# Substitutions in an antibody Fv against a glutaredoxin family protein

The target, a glutaredoxin family protein: MPTKEHKITIYSTQNCPYCVMLKDYLKEKGFKYTDIDVSKDHKKAEEMIEKSGQMGVPVADIDGQIVIGFDKVKVKKILGIN

The starting Fv: VH: QVQLQESGPGLVKPSETLSLTCTVSGGSISKIVYAWGWIRQPPGKGLEWIGSIDARRRTHYNPSLKSRVTISVDTSKNQFSLKMNSMTAADTAVYYCARIHLIPTSIPNSYDLGPIDYWGQGTLVTVSS VL: QSALTQPPSVSGAPGQRVAISCTGSSANIGGGKHVHWYQQLPRTAPKLLIYGNDVRYSGVPDRFSGSQSGTSASLVITGLQPEDEADYFCQSFESSSHTIVFGTGTKVTVL

This is the structural model for those sequences.
Amino acid sequence: MPTKEHKITIYSTQNCPYCVMLKDYLKEKGFKYTDIDVSKDHKKAEEMIEKSGQMGVPVADIDGQIVIGFDKVKVKKILGIN
Amino acid sequence: QVQLQESGPGLVKPSETLSLTCTVSGGSISKIVYAWGWIRQPPGKGLEWIGSIDARRRTHYNPSLKSRVTISVDTSKNQFSLKMNSMTAADTAVYYCARIHLIPTSIPNSYDLGPIDYWGQGTLVTVSS
Amino acid sequence: QSALTQPPSVSGAPGQRVAISCTGSSANIGGGKHVHWYQQLPRTAPKLLIYGNDVRYSGVPDRFSGSQSGTSASLVITGLQPEDEADYFCQSFESSSHTIVFGTGTKVTVL
Repeated sequence: MPTKEHKITIYSTQNCPYCVMLKDYLKEKGFKYTDIDVSKDHKKAEEMIEKSGQMGVPVADIDGQIVIGFDKVKVKKILGIN
Repeated sequence: QVQLQESGPGLVKPSETLSLTCTVSGGSISKIVYAWGWIRQPPGKGLEWIGSIDARRRTHYNPSLKSRVTISVDTSKNQFSLKMNSMTAADTAVYYCARIHLIPTSIPNSYDLGPIDYWGQGTLVTVSS
Repeated sequence: QSALTQPPSVSGAPGQRVAISCTGSSANIGGGKHVHWYQQLPRTAPKLLIYGNDVRYSGVPDRFSGSQSGTSASLVITGLQPEDEADYFCQSFESSSHTIVFGTGTKVTVL
């Protein structure tokens, strides 16, 4: 049972290798996340862009902290992964 | 509510330059999720995309028109504009301005041009001597 | 410049079903690019009906539906109504030239 729960949202599209890598890494480490496909959800695409200041995927919102791309180092630091 | 309105001359002489302006109200031209574009439709015919400009002022043009077209933005007036050189009778059409929703991709600093969710009313431009 | 191919016209009686095809290539629809659909009533600007292949725009009746397969897309109108008499255009995207491409247009006639 994790000692700290996290709210993780992943903004992604289909045919996105780094999106797949990020999601697989989180699953491997036992974290749950909400996955949002922004190619068809205009409101969520605007939300991602406002949070991150850019158009590219993936974008992770981890407890309000924005991670652009598959930045494994930053994800480890925020989630406390050794 | 977002509204787009074209303005400019309805009559242009052959070989002269068309200059049209689109005024955007009810929303900001500076939002990075949108590009702003021009489309034309000859009377009784189909739609032809002319080009677009995004919030970072990147432009993309129809290759068949590229040598004659310039699209620009004036953020202080919340407007964007079309200039098209060397007009001929074949350029007679209704000209529409448009808001294009951009689609995120996995390629850094890239997007697809997506749907046009707001169109202007259109303005007829006639090229006649 | 490329265009997406649509039938020039289709017709149906009130209450019937009509379908409009939109055929592209591997450079656009077949390359995984979305298809969007517009309705243009006489002497008016086009209006967005369907985006992202199959998502109805706000306020669009559910008798309008879209689909995509391979290099083609389809707009279906069920329960055809007199006010559906209009021109319909599809749209896609070509990444190599970074251009919007429109279909040739289809006139829907309600008999």

The prefixes H: and L: mark the antibody's heavy and light chains, and target residues carry no prefix. Numbering runs sequentially along each chain.

In the starting model, CDR-H1 met the helical residues E46 and I49, while CDR-L2 gathered around the loop residue K40. CDR-H3 reached from H42 across M55 to the backbone of V57. All structures and outcomes here came from computational prediction, and none was measured. Each step was made on the incumbent, the best design so far, and compared with it.

Step 1. H:V33->T with L:G52->D scored far below the incumbent. The valine had rested against E46 and I49, and the glycine backbone had hydrogen-bonded to K40. The variant could not be placed reliably. A hydroxyl beside the nonpolar I49, or a new side chain crowding K40, may have been responsible.

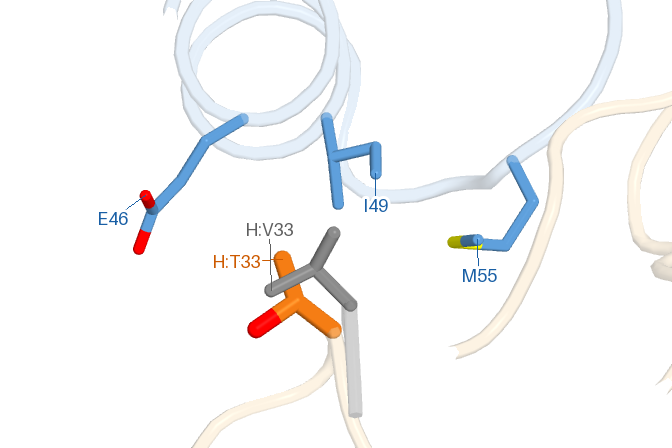
H:V33->T is shown near E46, I49 and M55, with the old side chain gray, the new one orange and target residues blue. The close-ups each come from a single predicted structure, whose polar contacts are dashed; the discussion ignores those that don't recur across predictions.

Step 2. L:N53->K and L:D54->E were predicted to weaken binding. The asparagine had no stable contact, but the aspartate had formed a salt bridge with K40. The new pose was uncertain. Glutamate keeps the charge at a longer reach, which may have fitted poorly, and the added lysine could have repelled K40.

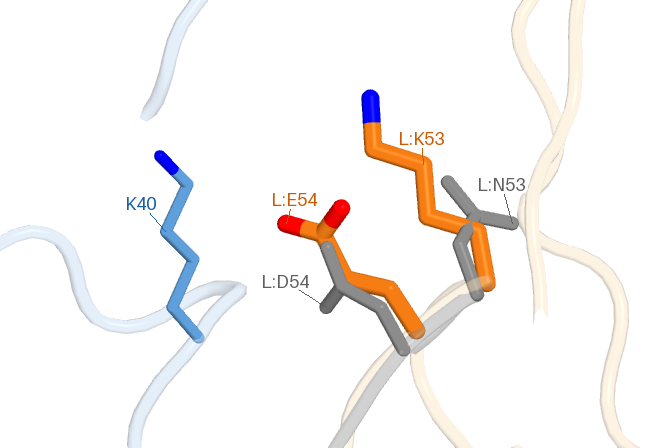
L:N53->K and L:D54->E are shown with K40.

Step 3. The calculation strongly disfavored H:I32->F with H:V33->L. Both original residues had leaned on I49, the valine also on E46, and no dependable pose remained. Since both replacements were hydrophobic, shape was a likelier problem than polarity.

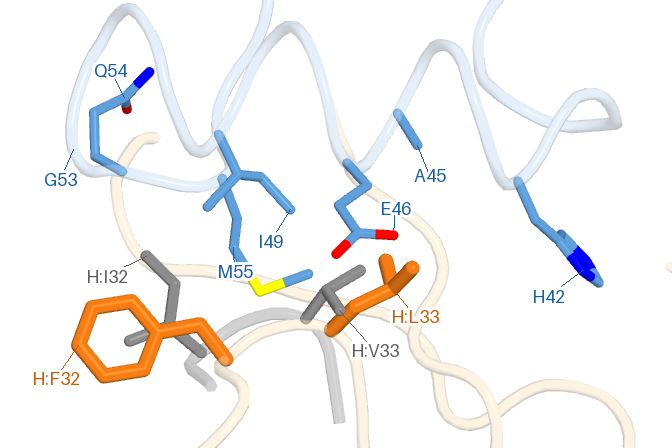
H:I32->F and H:V33->L appear near E46, I49, Q54 and M55.

Step 4. H:I32->Y and H:L102->W ranked far lower. Their aliphatic predecessors had touched I49 and M55, respectively. Large rings may have overfilled this patch, although the modelled complex was too uncertain to show it.

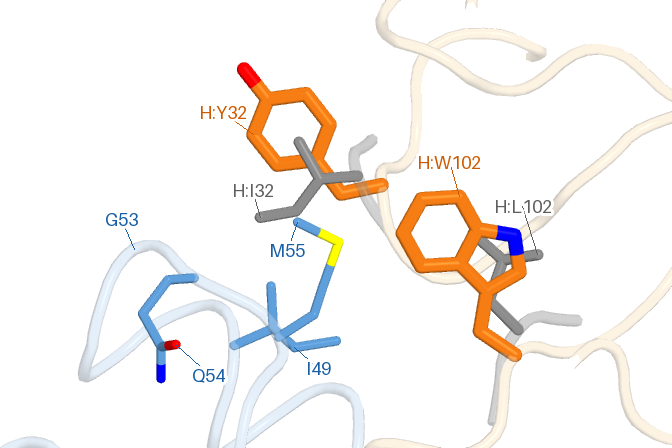
H:I32->Y and H:L102->W are drawn with I49, G53, Q54 and M55.

Step 5. H:R56->Q, H:Y111->D and L:N53->S together scored below the incumbent. The arginine had only grazed G53 and the tyrosine M55, while the asparagine had no regular partner. Such light contacts did little to explain why the variant lacked a reliable pose, though a carboxylate near methionine may have been costly.

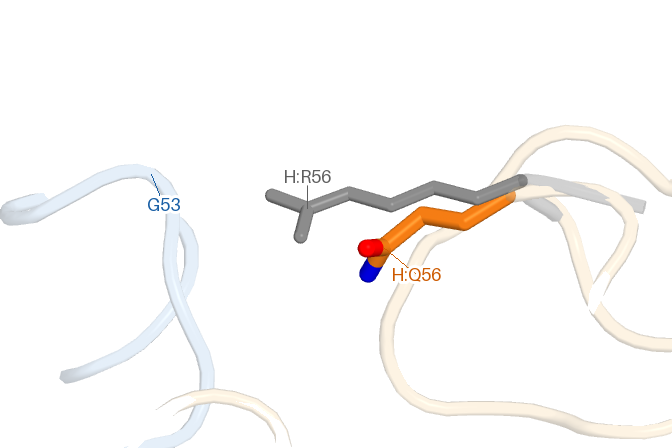
H:R56->Q is shown near G53, with the variant overlaid on the earlier pose.

Step 6. H:H101->Y with L:G52->R was predicted to weaken binding greatly. The histidine had lain against the target's H42, and the glycine backbone had bonded to K40. No trustworthy arrangement emerged. Arginine's bulk and positive charge beside K40 were plausible causes, but its effect could not be separated from the tyrosine's.

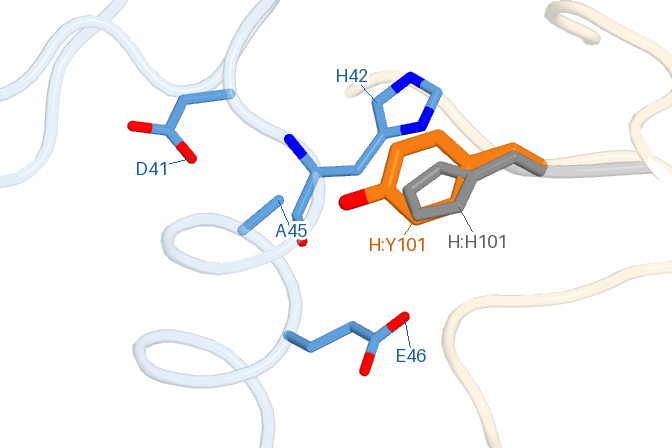
H:H101->Y is overlaid on the earlier pose beside D41, H42, A45 and E46.

Step 7. H:V33->I with H:H101->F ranked far higher and became the incumbent. Where valine had touched E46 and I49, isoleucine met A45, I49 and M55. Phenylalanine kept the histidine's contact with H42 and added A45. Elsewhere, H:I32 gained Q54, H:P104 traded M48 for V57, H:S106 moved from C16 to Y18, and H:P115 left H42. The pair probably covered the helix's nonpolar face better. Unlike the earlier threonine and leucine, isoleucine preserved both valine's hydrophobicity and its branching near the backbone.

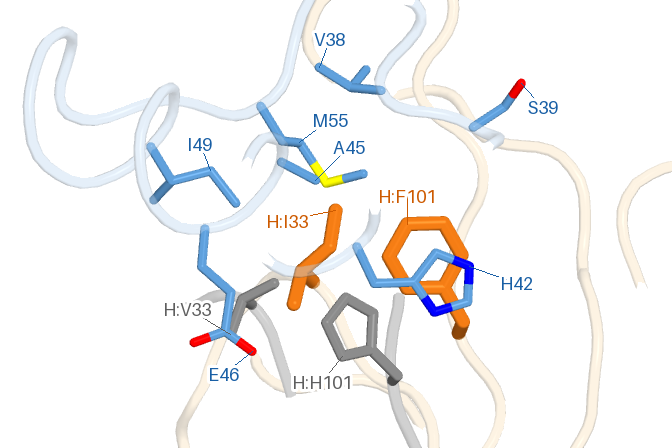
H:V33->I and H:H101->F appear with H42, A45, E46, I49 and M55.

Step 8. L:Y57->H was favored by the calculation and carried forward. Neither residue touched the target consistently, and the contacts of H:I33 with M55 and H:S106 with Y18 disappeared. The contacts did not explain this gain.

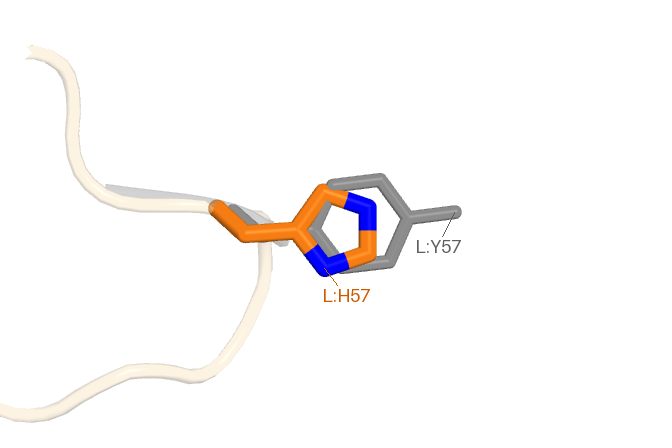
L:Y57->H is shown with no target residue close enough to draw.

Step 9. H:T105->I, H:P108->L and L:H98->F were predicted to strengthen binding, and all three were kept. The threonine had shared a backbone hydrogen bond with V57, whereas isoleucine only brushed T13, N15, C16, P17 and V57. The other two positions had no lasting contact before or after. H:I33 lost A45, but it now lay against M55 together with H:I32 and H:L102. The benefit may therefore have come indirectly, through resettling of the loops.

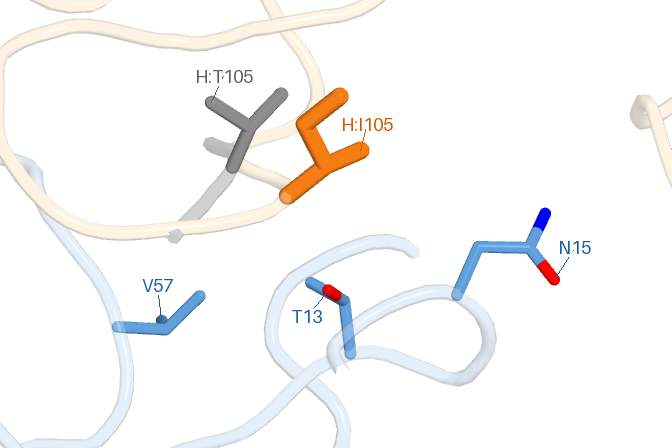
H:T105->I is drawn with T13, N15 and V57.

Step 10. H:K31->L, H:Y34->F and L:V55->Y scored far below the incumbent. The lysine had formed a salt bridge with E46, and H:Y34 had hydrogen-bonded to the same residue. The antibody now took a different pose: leucine met S39, phenylalanine had no stable partner, and position L:55 left K40 to touch V20 and M21 and hydrogen-bond to D24. Removing both polar partners of E46 may have released an anchor.

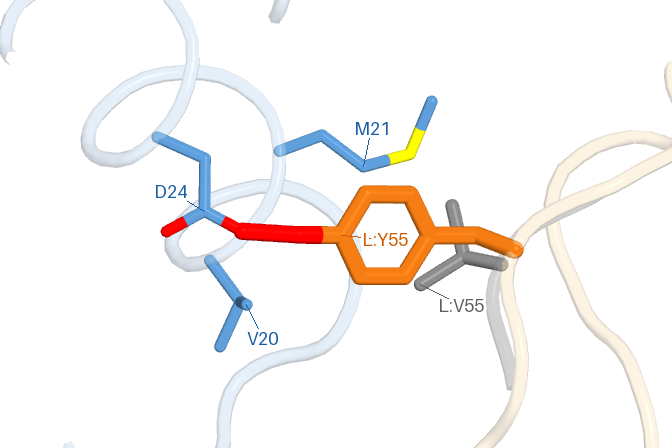
L:V55->Y appears with V20, M21 and D24, with the old binder overlaid on the new pose.

Step 11. L:G32->Y, L:D54->N and L:V55->S ranked lower. Tyrosine packing against Q14 and N15 replaced the glycine's backbone hydrogen bond to N15. At K40, the aspartate's salt bridge and the valine's packing both faded to glancing contacts. Lysine offers a charged tip and a nonpolar stem, and the new residues probably suited both less well.

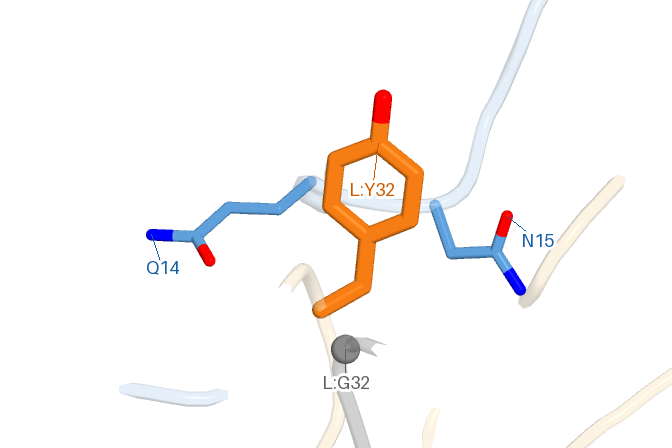
L:G32->Y is shown beside Q14 and N15.

Step 12. H:F101->L alone was strongly disfavored by the calculation. Leucine still reached H42 but no longer A45. H:I32 also lost M55, and H:P104 lost its backbone hydrogen bond to T13. This isolated substitution suggested that hydrophobicity was not enough here, and that the broad, flat ring helped seat the surrounding loops.

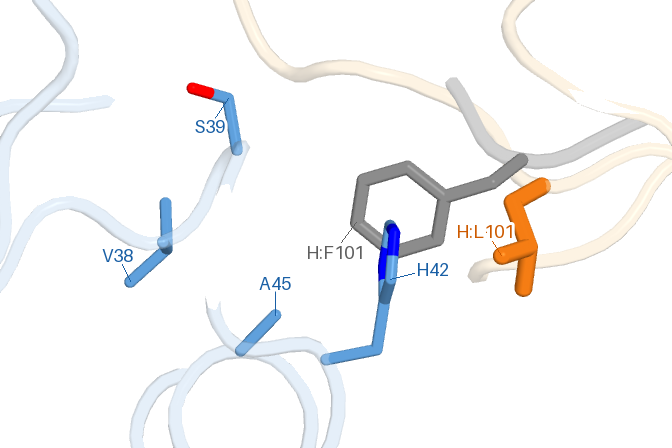
H:F101->L is drawn with V38, S39, H42 and A45.

Step 13. H:I32->L, H:I103->F and H:Y111->V were predicted to weaken binding sharply. H:I32 had contacted I49, Q54 and M55, H:I103 had met T13 and S39, and H:Y111 had rested on M55. The model found no convincing placement afterwards. As in step 3, the surface seemed sensitive to side-chain shape, though no single substitution could be blamed.

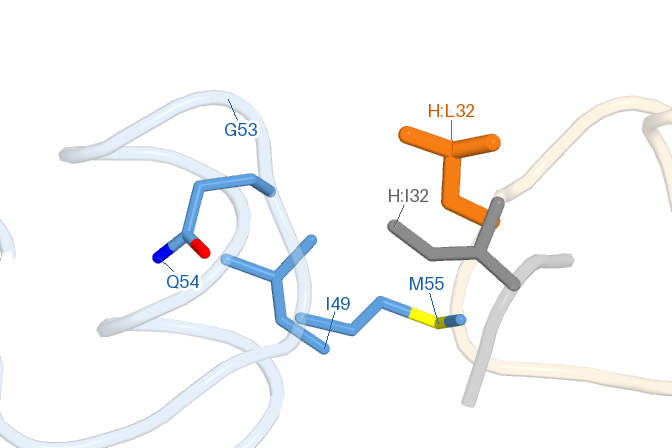
H:I32->L appears with I49, G53, Q54 and M55.

Step 14. H:I107->Y with L:G52->A ranked about level with the incumbent, which stayed in place. Tyrosine retained the isoleucine's backbone hydrogen bond with V57 and added packing against Y18 and G69. Alanine touched K40 but lacked the glycine's hydrogen bond. Either both substitutions were roughly neutral, or a gain offset a loss.

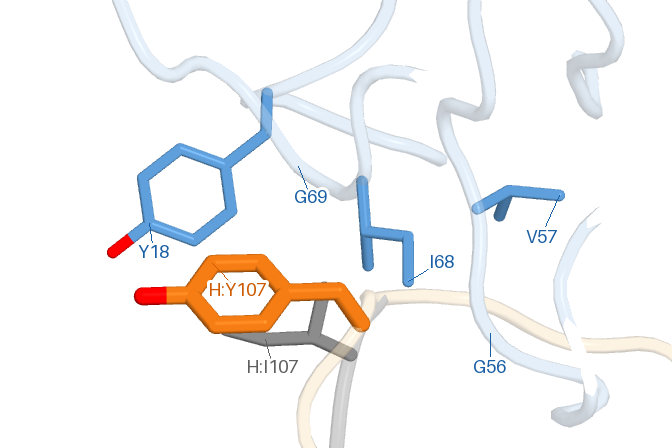
H:I107->Y is shown with Y18, V57 and G69.

Step 15. H:Y34->S by itself scored far below the incumbent. The hydrogen bond to E46 vanished, along with H:I33's contact with M55 and H:S106's backbone bond to V57. Serine also carries a hydroxyl, but was presumably too short to deliver it to the carboxylate.

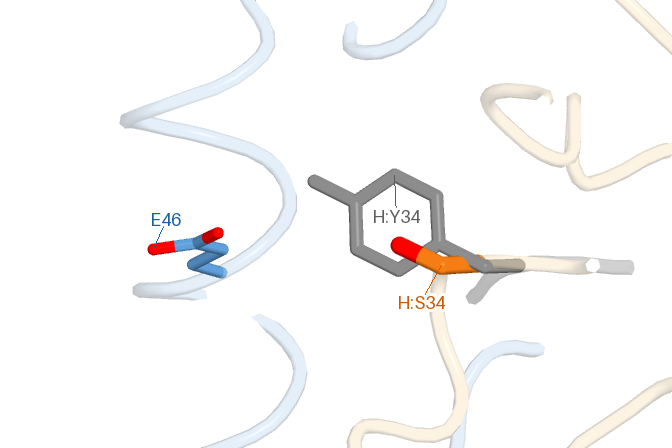
H:Y34->S is drawn with E46.

Step 16. The calculation disfavored L:K33->I with L:V55->I. The lysine's faint contact with N15 was lost, while position L:55 still touched K40. Their neighbours lost more: the backbone hydrogen bonds from L:G32 to N15 and L:G52 to K40, and the salt bridge from L:D54 to K40. The substitutions may have nudged both light-chain loops out of position.

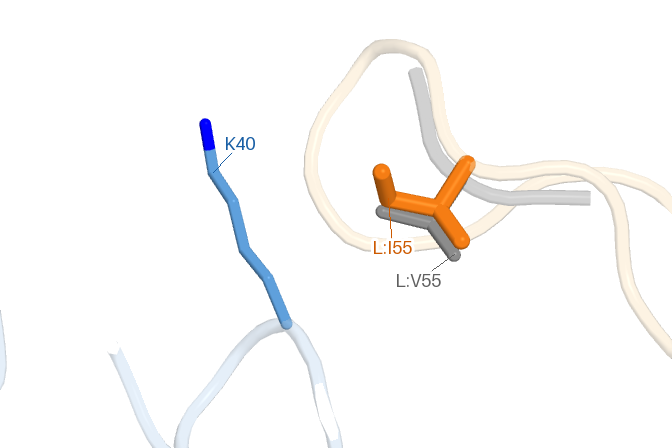
L:V55->I appears beside K40.

Step 17. H:Y34->G with H:I107->E ranked far lower. The tyrosine had hydrogen-bonded to E46 and the isoleucine's backbone to V57, and the variant had no well-defined pose. Given step 15, losing the tyrosine could have sufficed, so the glutamate's effect remained unclear.

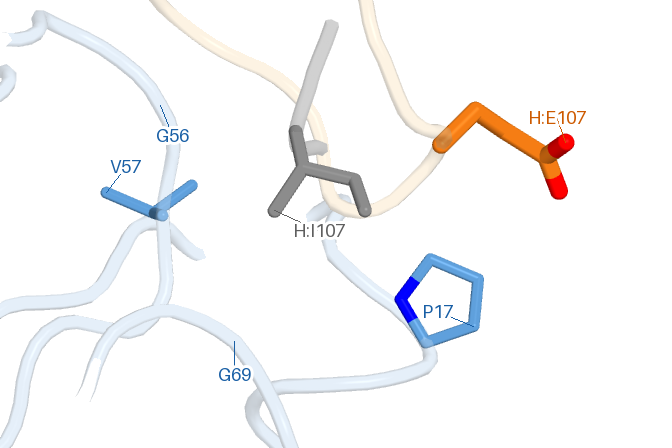
H:I107->E is overlaid on the earlier pose near P17, G56, V57 and G69.

Step 18. H:F101->L, H:L102->D and H:S106->T were predicted to weaken binding severely. The originals had engaged H42 and A45, M55, and the V57 backbone, respectively. The new contacts could not be assigned with confidence. Leucine at H:101 had already proved costly alone, and a charge against M55 probably added to the penalty.

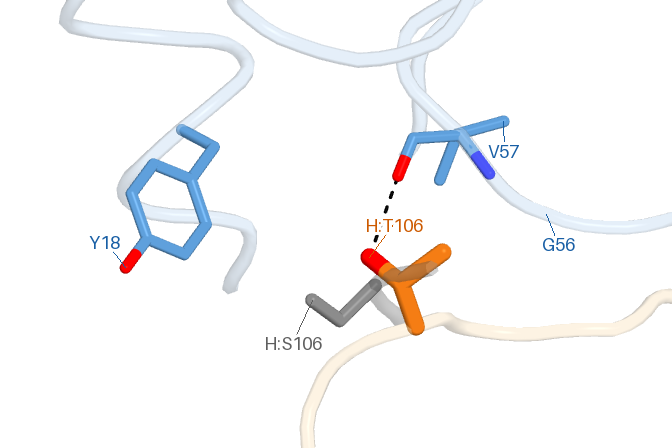
H:S106->T is shown with Y18, G56 and V57.

The best design overall came from step 9. It carried H:V33->I, H:H101->F, H:T105->I, H:P108->L, L:Y57->H and L:H98->F, ranked far above the start, and had a confidently predicted interface.

The final Fv: VH: QVQLQESGPGLVKPSETLSLTCTVSGGSISKIIYAWGWIRQPPGKGLEWIGSIDARRRTHYNPSLKSRVTISVDTSKNQFSLKMNSMTAADTAVYYCARIFLIPISILNSYDLGPIDYWGQGTLVTVSS VL: QSALTQPPSVSGAPGQRVAISCTGSSANIGGGKHVHWYQQLPRTAPKLLIYGNDVRHSGVPDRFSGSQSGTSASLVITGLQPEDEADYFCQSFESSSFTIVFGTGTKVTVL

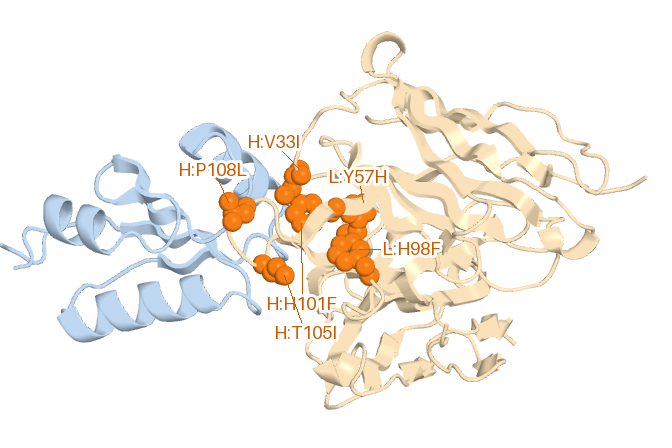
The final complex is shown with the target pale blue, the binder pale orange and the side chains that differ from the start as orange spheres.

Against this target, the predictions favored a closely fitted hydrophobic centre: phenylalanine at H:101 against H42 and A45, isoleucines at H:32 and H:33 over I49 and M55, and H:L102 and H:Y111 beside M55. Polar anchors surrounded it. E46 took the long hydrogen-bond donor H:Y34 and the positive H:K31, while K40 took the acidic L:D54, the nonpolar L:V55, the aromatic L:Y51 and the backbone of L:G52. Further backbone hydrogen bonds tied H:S106 and H:I107 to V57, H:P104 to T13 and L:G32 to N15.

The clearest substitutions to avoid, each tested alone, were leucine for H:F101 and serine for H:Y34. With less certainty, because they came in combinations, the predictions also disfavored reshaping H:I32, placing acids near M55, altering L:D54, and putting a large or charged side chain at L:52.